A surface built largely from helices, with charged side chains crowded around a few nonpolar ones, poses a problem of chemical balance: a binder must cover the exposed carbon without leaving charges stripped of water and unpaired. Such was the site here, on a phage tail assembly protein or possibly one domain of it, and the binder was a 117-residue nanobody. All structures and outcomes were computed by a structure prediction model, and none was tested experimentally.

Target sequence: MARYDHEKLIEGLNNLTGFDFTKAELRVRREGDVMPDITFSKRFQAEIAAIALKESAKVLMTMPISDFAEMCAEVGVFLLRGSAEKKGLHLDNNAEELPSDLESAEA

Starting nanobody: QVQLVESGGGLVQSGDSLRLSCTASGRSISNLYLGWYRQAPGKRRELVADILPSGSTYYADSVKGRFTISRDNTKDTVYLQMNSLKPEDTAVYYCNAVDYAARALYWGKGTQVTVSS

This is the structural model for those sequences.
Amino acid sequence: MARYDHEKLIEGLNNLTGFDFTKAELRVRREGDVMPDITFSKRFQAEIAAIALKESAKVLMTMPISDFAEMCAEVGVFLLRGSAEKKGLHLDNNAEELPSDLESAEA
Amino acid sequence: QVQLVESGGGLVQSGDSLRLSCTASGRSISNLYLGWYRQAPGKRRELVADILPSGSTYYADSVKGRFTISRDNTKDTVYLQMNSLKPEDTAVYYCNAVDYAARALYWGKGTQVTVSS
């Protein structure tokens, strides 16, 4: 498979729901991924990208490794940006490091 | 510590052009995921355009064909060229940078763009 389409990926990501997130997470956890914040797992990111692009994860894994890594990172970046927007982060001043889902649940 | 500073906003008329700049200090932008967001009063912040380290770009449908994002890694600056501006483009525009390896996200303080009809 050639490179993925950045625009198609973002459009697809904007259309996903919690059902897609939960399905991808469940699959990856069943296969042994123990990443505390699943949104940083490349296996999870690849599953989300596959849903967004309407491709199989196996097909996406045939692209060059640098393109595959960039695609996975885009999913991670998309989710980080979405989480920051919902938390009302400080937009005028400084960088913020977003907590993981598990860290957020510790309260 | 990274700071993002936007400039280039202002009050213009429908059909005019503006060019926004966002300069990063504290580190190189070459490996950053860069983007422009905007927020109109009473609305959620929305992604307007982004540009990957590889140079690939994305545009929201509402600005496609009118706006162009670009980056100059030697000046640590990302740009948004906004042509054929409409009153609907009125918003505060925010620069965003993500250092994914560090799991860090940076926002500028925003620059106001107001387009009168």
């Amino acid at each position: 498979m050639a490179r993925y389409d950045h625009e198609k990926l973002i459009e697809g990501l904007n259309n996903l729901t919690g059902f897609d997130f939960t399905k991808a997470e469940l699959r990856v956890r069943r296969e042994g991924d123990v990443m505390p914040d699943i949104t940083f797992s490349k296996r999870f990111q690849a599953e989300i990208a596959a849903i967004a692009l309407k491709e199989s994860a196996k097909v996406l894994m045939t692209m060059p490794i640098s393109d595959f890594a960039e695609m996975c990172a885009e999913v991670g970046v998309f989710l980080l940006r979405g989480s920051a927007e919902k938390k009302g982060l400080h937009l005028d001043n400084n960088a913020e490091e977003l907590p993981s889902d598990l860290e957020s649940a510790e309260a | 510590q990274v700071q993002l500073v936007e400039s280039g906003g202002g009050l213009v008329q429908s059909g005019d052009s503006l060019r926004l700049s966002c300069t990063a200090s504290g580190r190189s932008i070459s490996n950053l995921y860069l983007g422009w967001y905007r927020q109109a009063p009473g609305k959620r912040r929305e992604l307007v355009a982004d540009i990957l380290p590889s140079g690939s770009t994305y545009y929201a449908d509402s600005v496609k064909g009118r706006f162009t994002i670009s980056r100059d890694n030697t000046k640590d600056t990302v740009y948004l060229q906004m042509n054929s501006l409409k009153p609907e483009d009125t918003a505060v525009y925010y620069c965003n940078a993500v250092d994914y390896a560090a799991r860090a996200l940076y926002w500028g303080k925003g620059t106001q763009v107001t387009v009168s009809s």

Numbering ran sequentially along each chain, not by an antibody scheme. Each design altered the running best, initially the starting nanobody, and was compared with it.

## Design 1: An indole in CDR2

The change p.Asp50Trp gave a predicted loss. The binder's aspartate had formed a hydrogen bond to target His6 and a salt bridge with Arg81. Tryptophan instead lay against target Ile10, Phe78 and Arg81, and the binder shifted. The added nonpolar contact apparently did not repay the surrender of two polar interactions.

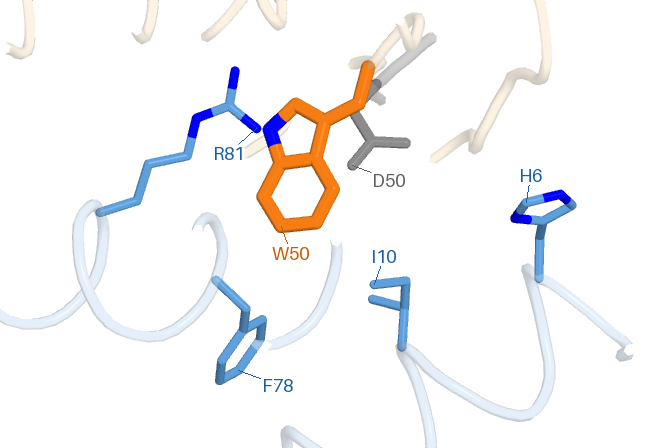
The p.Asp50Trp change with target His6, Ile10, Phe78 and Arg81; in close-ups, the old side chain is gray, the new one orange and the target's residues blue. Here and below, any dashes link polar atoms that lie close in one sampled model; the text follows the consensus of the predictions, so the two can differ.

## Design 2: Positions 58, 96 and 98

With p.Tyr58Arg + p.Asn96Trp + p.Val98Leu came a large predicted loss. In the binder, Tyr58 had covered target His6, Glu7 and Ile10, Asn96 had hydrogen-bonded to target Arg81, and Val98 had rested on target Val77 and Arg81. The variant could not be placed reliably, so its contacts were unknown. Crowding around Arg81 was one possible cause.

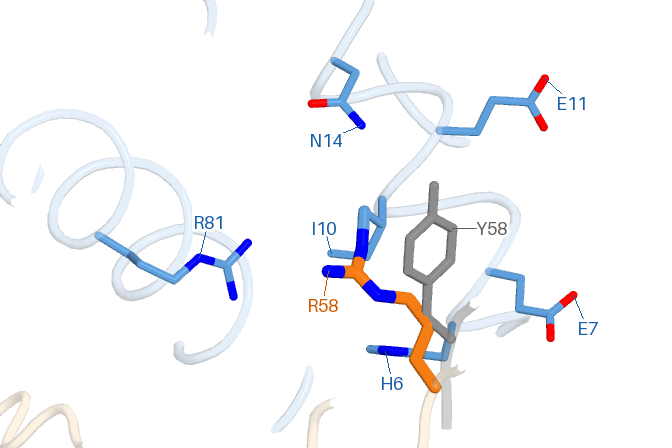
The p.Tyr58Arg change with target His6, Glu7, Ile10, Glu11, Asn14 and Arg81.

## Design 3: A hydroxyl and a carboxylate

The pair p.Gly35Ser + p.Asn96Asp produced a predicted loss. Serine in CDR1 added a hydrogen bond to target Arg81, which glycine had only grazed, and aspartate replaced the asparagine's hydrogen bond with a salt bridge. However, the binder moved, its Arg45 and Trp107 reaching target His90, while its Asp50 lost the bridge to Arg81 and CDR2 lost packing on target Glu74 and His6. The new bonds seemed to come at the expense of existing ones.

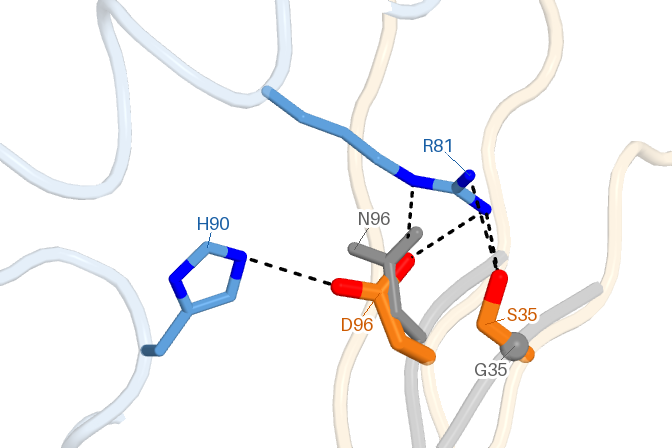
The p.Asn96Asp + p.Gly35Ser changes with target Arg81 and His90.

## Design 4: Positions 59 and 105

After p.Tyr59Arg + p.Leu105Ile, the prediction was essentially unchanged, and neither change was kept. Both residues at binder position 59 only brushed target Glu7. In a shifted pose, isoleucine preserved leucine's contacts with target Leu80 and Arg81 and exchanged Ala84 for Leu98, suggesting tolerance for a nonpolar side chain of equal size.

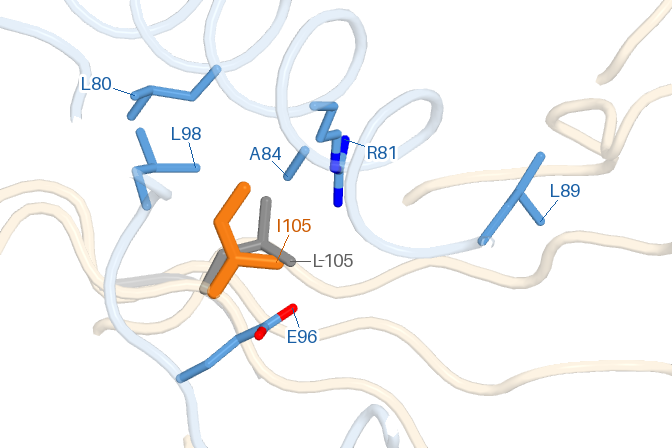
The p.Leu105Ile change with target Leu80, Arg81, Ala84, Leu89, Glu96 and Leu98.

## Design 5: Threonine in CDR2

On its own, p.Leu52Thr brought a predicted gain and became the running best. Leucine had lain against target His6, Glu70 and Glu74, whereas threonine touched only His6. Binder Tyr58 left His6 and formed a hydrogen bond to target Asn14. A shorter, β-branched side chain may have fitted better between the histidine and the glutamates, despite covering less.

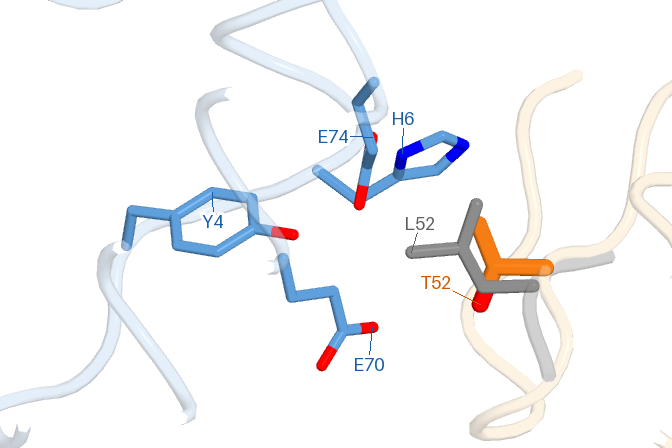
The p.Leu52Thr change with target Tyr4, His6, Glu70 and Glu74.

## Design 6: Positions 52, 101 and 104

A predicted loss followed p.Thr52Leu + p.Ala101Asn + p.Ala104Val. Leucine recovered the contacts with target Glu70 and Glu74, but binder Tyr37 lost its hydrogen bond and packing with target Glu85. In CDR3, Asn101 found no stable partner, and Val104 merely skimmed target Ala95, Glu96 and Glu97. The result agreed with a preference for threonine over leucine, without isolating it.

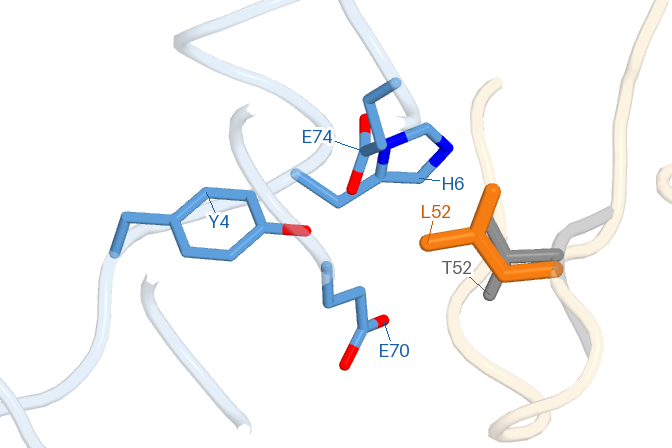
The p.Thr52Leu change with target Tyr4, His6, Glu70 and Glu74.

## Design 7: Positions 34 and 96

Combining p.Leu34Thr + p.Asn96Tyr led to a predicted loss. The new tyrosine kept a hydrogen bond to target Arg81 and also packed against it, as binder Tyr37 now did. Yet binder residues 33 and 34 lost their backbone hydrogen bonds to that arginine, and binder Val98 parted from it. The ring may have drawn the arginine away from CDR1, although the threonine could also have been responsible.

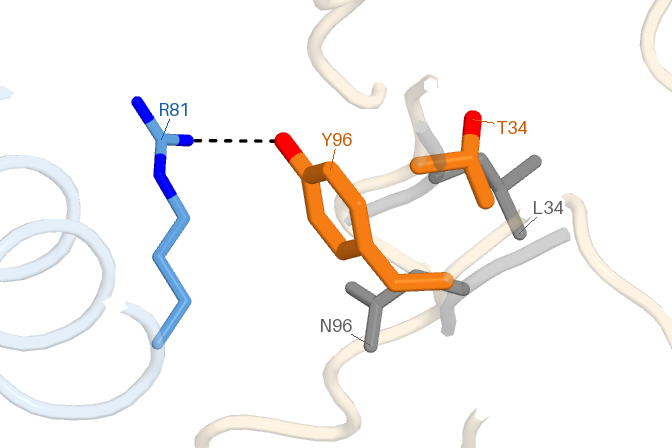
The p.Asn96Tyr + p.Leu34Thr changes with target Arg81.

## Design 8: Positions 56 and 100

For p.Ser56Asn + p.Tyr100Leu, the outcome was a predicted loss. Asparagine sat against target His6 as serine had. In CDR3, leucine retained the tyrosine's contacts with target Phe40, Ala73, Gly76 and Val77, but lost Leu80 and the hydrogen bond to Gln45. This nonpolar patch with a polar edge probably suited a ring tipped with a hydroxyl.

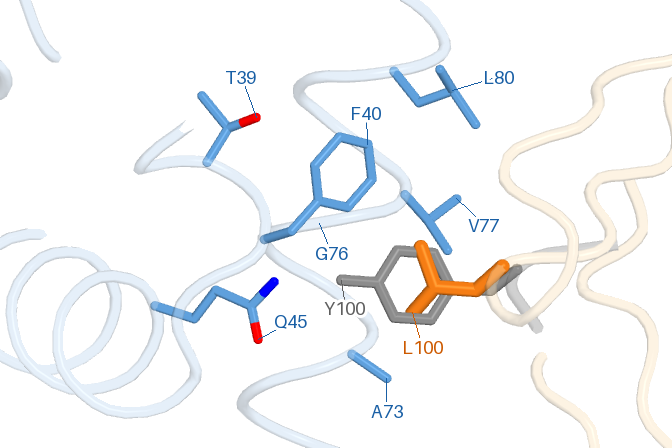
The p.Tyr100Leu change with target Thr39, Phe40, Gln45, Ala73, Gly76, Val77 and Leu80.

## Design 9: Lysine in CDR2

The single change p.Tyr58Lys resulted in a predicted loss. Lysine kept the contacts with target Glu7 and Ile10 and reached Glu11, but made no salt bridge and gave up the hydrogen bond to Asn14. Even beside two glutamates, a flexible cation seemed a poorer partner for this helix than a flat, rigid ring.

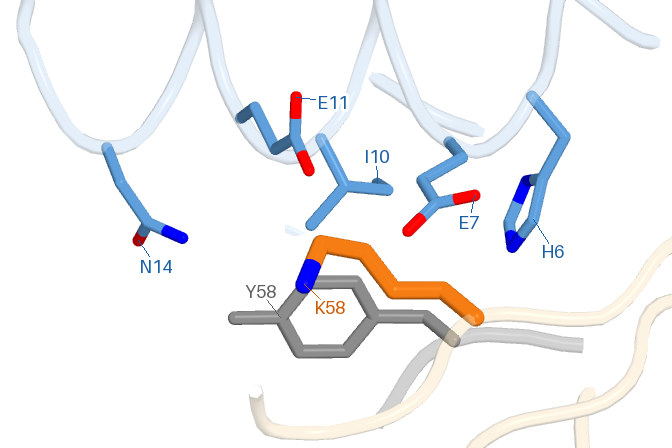
The p.Tyr58Lys change with target His6, Glu7, Ile10, Glu11 and Asn14.

## Design 10: Positions 33 and 52

Together, p.Tyr33Phe + p.Thr52Ile yielded a predicted gain, and both entered the running best. Phenylalanine in CDR1 kept the contact with target Val77 and the backbone bond to Arg81, while spreading onto Glu70, Ala73 and Glu74. Isoleucine extended from target His6 to the same two glutamates, and binder Ser54 gained a backbone hydrogen bond to Glu70. Broader packing apparently outweighed the hydrogen bonds lost to target Glu85 and Asn14, though neither change could be credited alone.

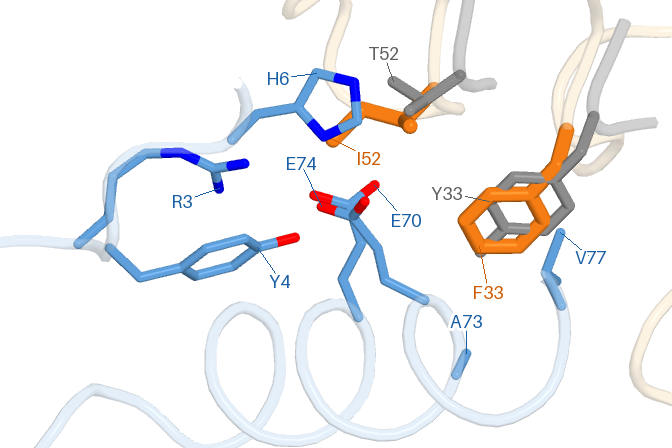
The p.Tyr33Phe + p.Thr52Ile changes with target Arg3, Tyr4, His6, Glu70, Ala73, Glu74 and Val77.

## Design 11: Positions 35, 52 and 100

The combination p.Gly35Ser + p.Ile52Trp + p.Tyr100Ile caused a large predicted loss. No trustworthy arrangement of the complex emerged, so the cause could not be traced. Tryptophan may have been too bulky between target His6 and the glutamates, isoleucine lacked the hydroxyl that had reached target Gln45, and serine added a polar group near target Arg81.

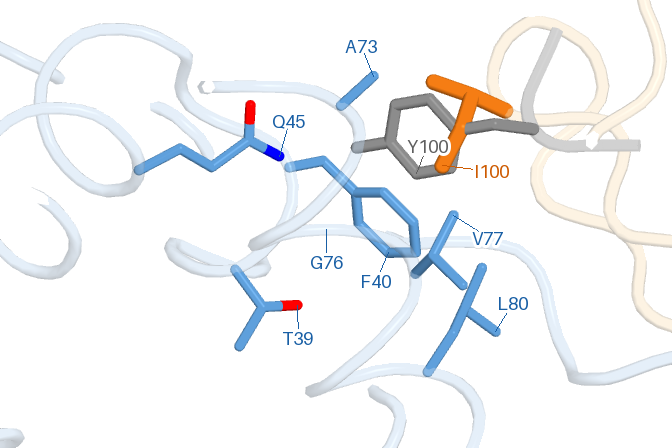
The p.Tyr100Ile change with target Thr39, Phe40, Gln45, Ala73, Gly76, Val77 and Leu80.

## Design 12: Positions 52 and 54

Introducing p.Ile52Gly + p.Ser54Tyr incurred a large predicted loss. Glycine abandoned the isoleucine's contacts with target His6, Glu70 and Glu74. Tyrosine rested on Glu70 but reproduced none of the serine's hydrogen bonds to it or to target Arg3. The pose moved, and binder Asp50 lost its bond to His6. CDR2 had plausibly been deprived of both its nonpolar filling and its polar anchor.

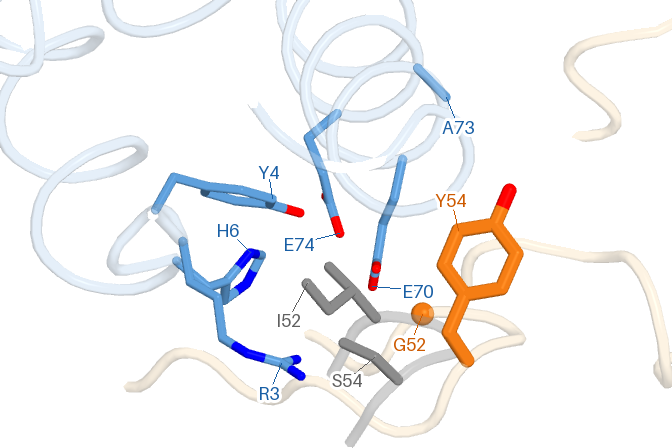
The p.Ile52Gly + p.Ser54Tyr changes with target Arg3, Tyr4, His6, Glu70, Ala73 and Glu74.

## Design 13: Positions 52, 56 and 104

A large predicted loss accompanied p.Ile52Leu + p.Ser56Arg + p.Ala104Ser. Leucine kept the isoleucine's partners, and Ser104 remained peripheral. Where serine at 56 had touched only target His6, arginine added hydrogen bonds and packing with Tyr4 and a salt bridge with Glu70. Meanwhile the binder shifted, its Phe33 leaving Glu70 and its Ser54 losing target Arg3. The arginine may have competed for a glutamate that was already well engaged.

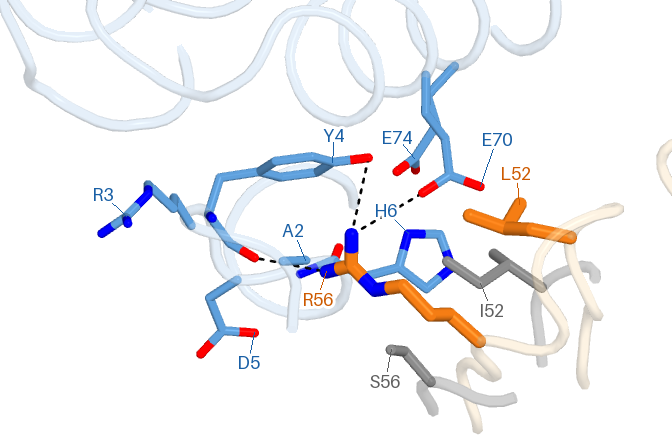
The p.Ile52Leu + p.Ser56Arg changes with target Ala2, Arg3, Tyr4, Asp5, His6, Glu70 and Glu74.

## Design 14: Two positions in CDR3

The design carrying p.Asn96Ser + p.Leu105Arg showed a large predicted loss. Serine failed to maintain the hydrogen bond to target Arg81. The new arginine traded leucine's packing on target Leu80, Arg81 and Ala84 for hydrogen bonds to the backbone of target Val77 and Glu96. Binder Phe33 and Val98 also lost hold of Arg81, suggesting that the whole network around it had come apart.

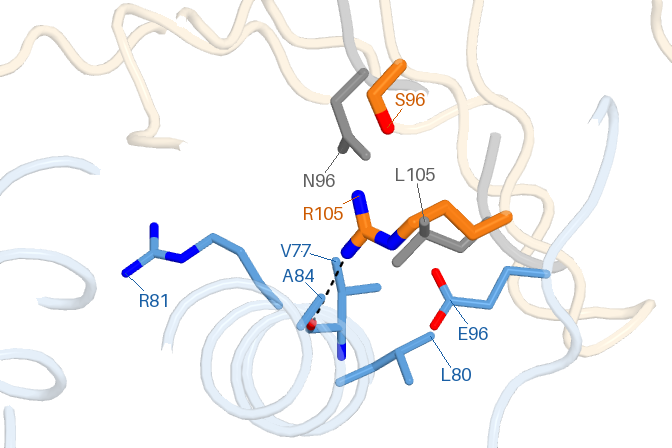
The p.Leu105Arg + p.Asn96Ser changes with target Val77, Leu80, Arg81, Ala84 and Glu96.

## Design 15: Two positions in CDR2

With p.Ile52Leu + p.Ser56Gln, there was a predicted loss. Leucine touched the same target residues as isoleucine, and glutamine added target Arg3 to the serine's contact with His6. These contacts did not explain the outcome, although leucine's different branching may have mattered.

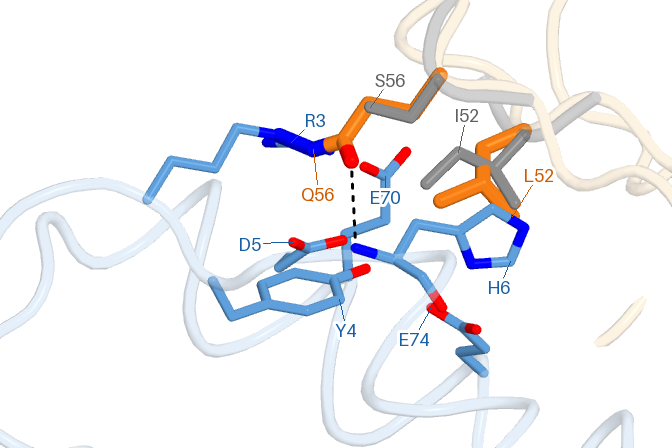
The p.Ile52Leu + p.Ser56Gln changes with target Arg3, Tyr4, Asp5, His6, Glu70 and Glu74.

## Design 16: Positions 35, 56 and 104

From p.Gly35Ala + p.Ser56Tyr + p.Ala104Lys came a predicted gain, and all three joined the running best. Alanine at 35, like glycine, scarcely met target Arg81, and Lys104 had no lasting partner. Tyrosine covered target Arg3 as well as His6, while binder Asp50 came near the like-charged target Glu74. Glutamine had reached the same two residues, so any benefit from tyrosine probably lay in its aromatic face, but its contribution was not isolated.

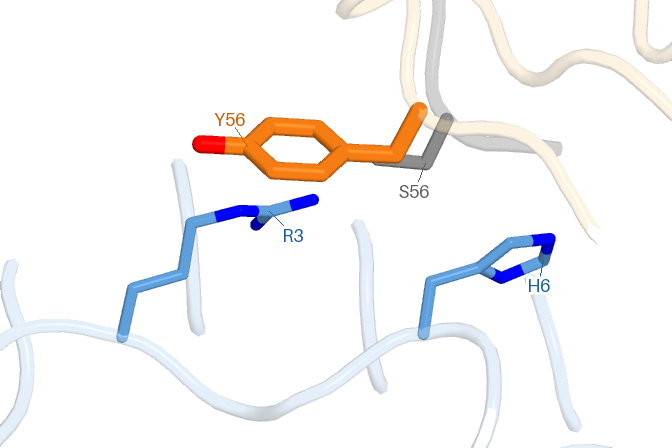
The p.Ser56Tyr change with target Arg3 and His6.

## Design 17: Positions 35, 52 and 105

The set p.Ala35Gly + p.Ile52Leu + p.Leu105Val registered a predicted loss. The first two changes left their own contacts as they were, while the shorter valine held target Leu80 and Ala84 but lost Arg81. As the pose shifted, binder Asp50 left target Glu74 and regained its bridge to Arg81, but binder Phe33 and Ser54 lost target Glu70 and Arg3, respectively. Better charge pairing apparently could not compensate.

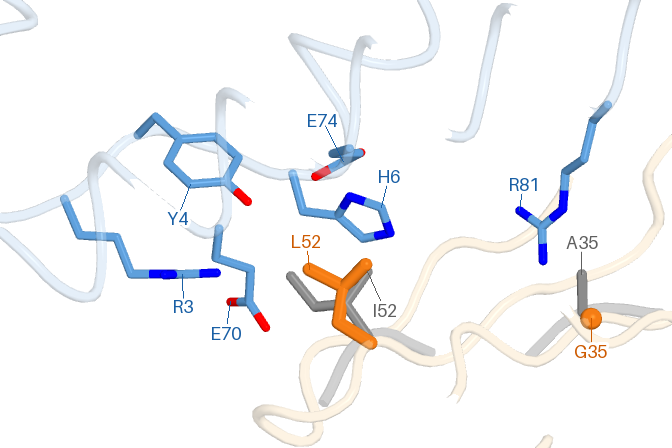
The p.Ile52Leu + p.Ala35Gly changes with target Arg3, Tyr4, His6, Glu70, Glu74 and Arg81.

## Design 18: Positions 58 and 105

Making p.Tyr58Thr + p.Leu105Asn gave a predicted loss. Threonine formed a hydrogen bond to target His6 but left Glu7 and Ile10 uncovered, and asparagine only grazed target Leu80, Arg81 and Ala84, where leucine had packed. Both small polar side chains probably left too much carbon exposed.

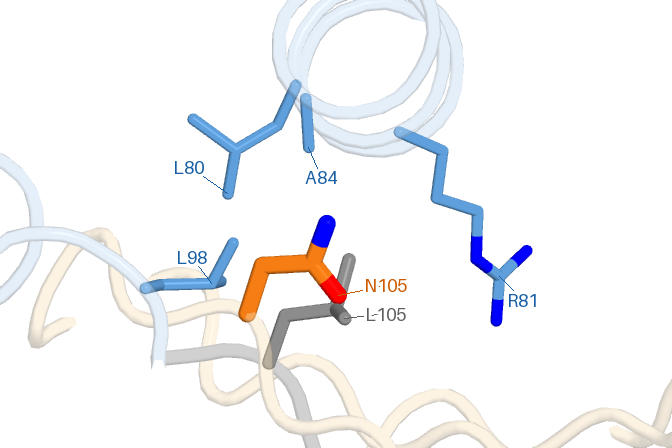
The p.Leu105Asn change with target Leu80, Arg81, Ala84 and Leu98.

## What the target asked of a binder

Design 16 was the best overall, a large predicted gain over the start with a confidently modelled interface. It carried p.Tyr33Phe + p.Gly35Ala + p.Leu52Ile + p.Ser56Tyr + p.Ala104Lys.

Final nanobody: QVQLVESGGGLVQSGDSLRLSCTASGRSISNLFLAWYRQAPGKRRELVADIIPSGYTYYADSVKGRFTISRDNTKDTVYLQMNSLKPEDTAVYYCNAVDYAARKLYWGKGTQVTVSS

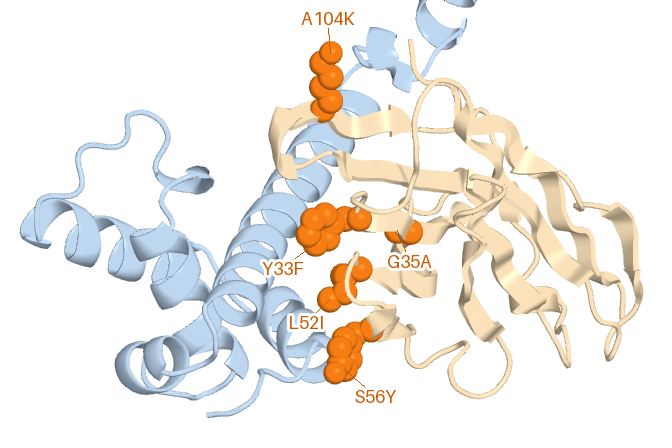
The whole final complex, with the target pale blue, the binder pale orange and the side chains that differ from the start as orange spheres.

The predictions favored aromatic rings across the helices: binder Phe33 over target Glu70, Ala73, Glu74 and Val77; Tyr56 over target Arg3 and His6; Tyr58 over target Glu7 and Ile10; and Tyr100 on the patch around target Phe40, reaching Gln45. They also favored a β-branched residue at binder position 52, beside target His6, and leucine or isoleucine at 105, against target Leu80.

Compact polar groups completed the modelled interface. Binder Asp50 bonded to target His6, and Ser54 to target Arg3 and Glu70, while binder Asn96 and the CDR1 backbone held target Arg81, with binder Val98 alongside. Binder Lys64, never varied, paired with target Glu7 and Glu11.

Most changes were made in groups, so few preferences were isolated. Within that limit, the predictions argued against bulk at binder position 50, glycine, leucine or tryptophan at 52, replacing Asn96, removing the rings at 58 and 100, and small or polar residues at 105. They also weighed against adding a salt bridge where it displaced existing packing and hydrogen bonds.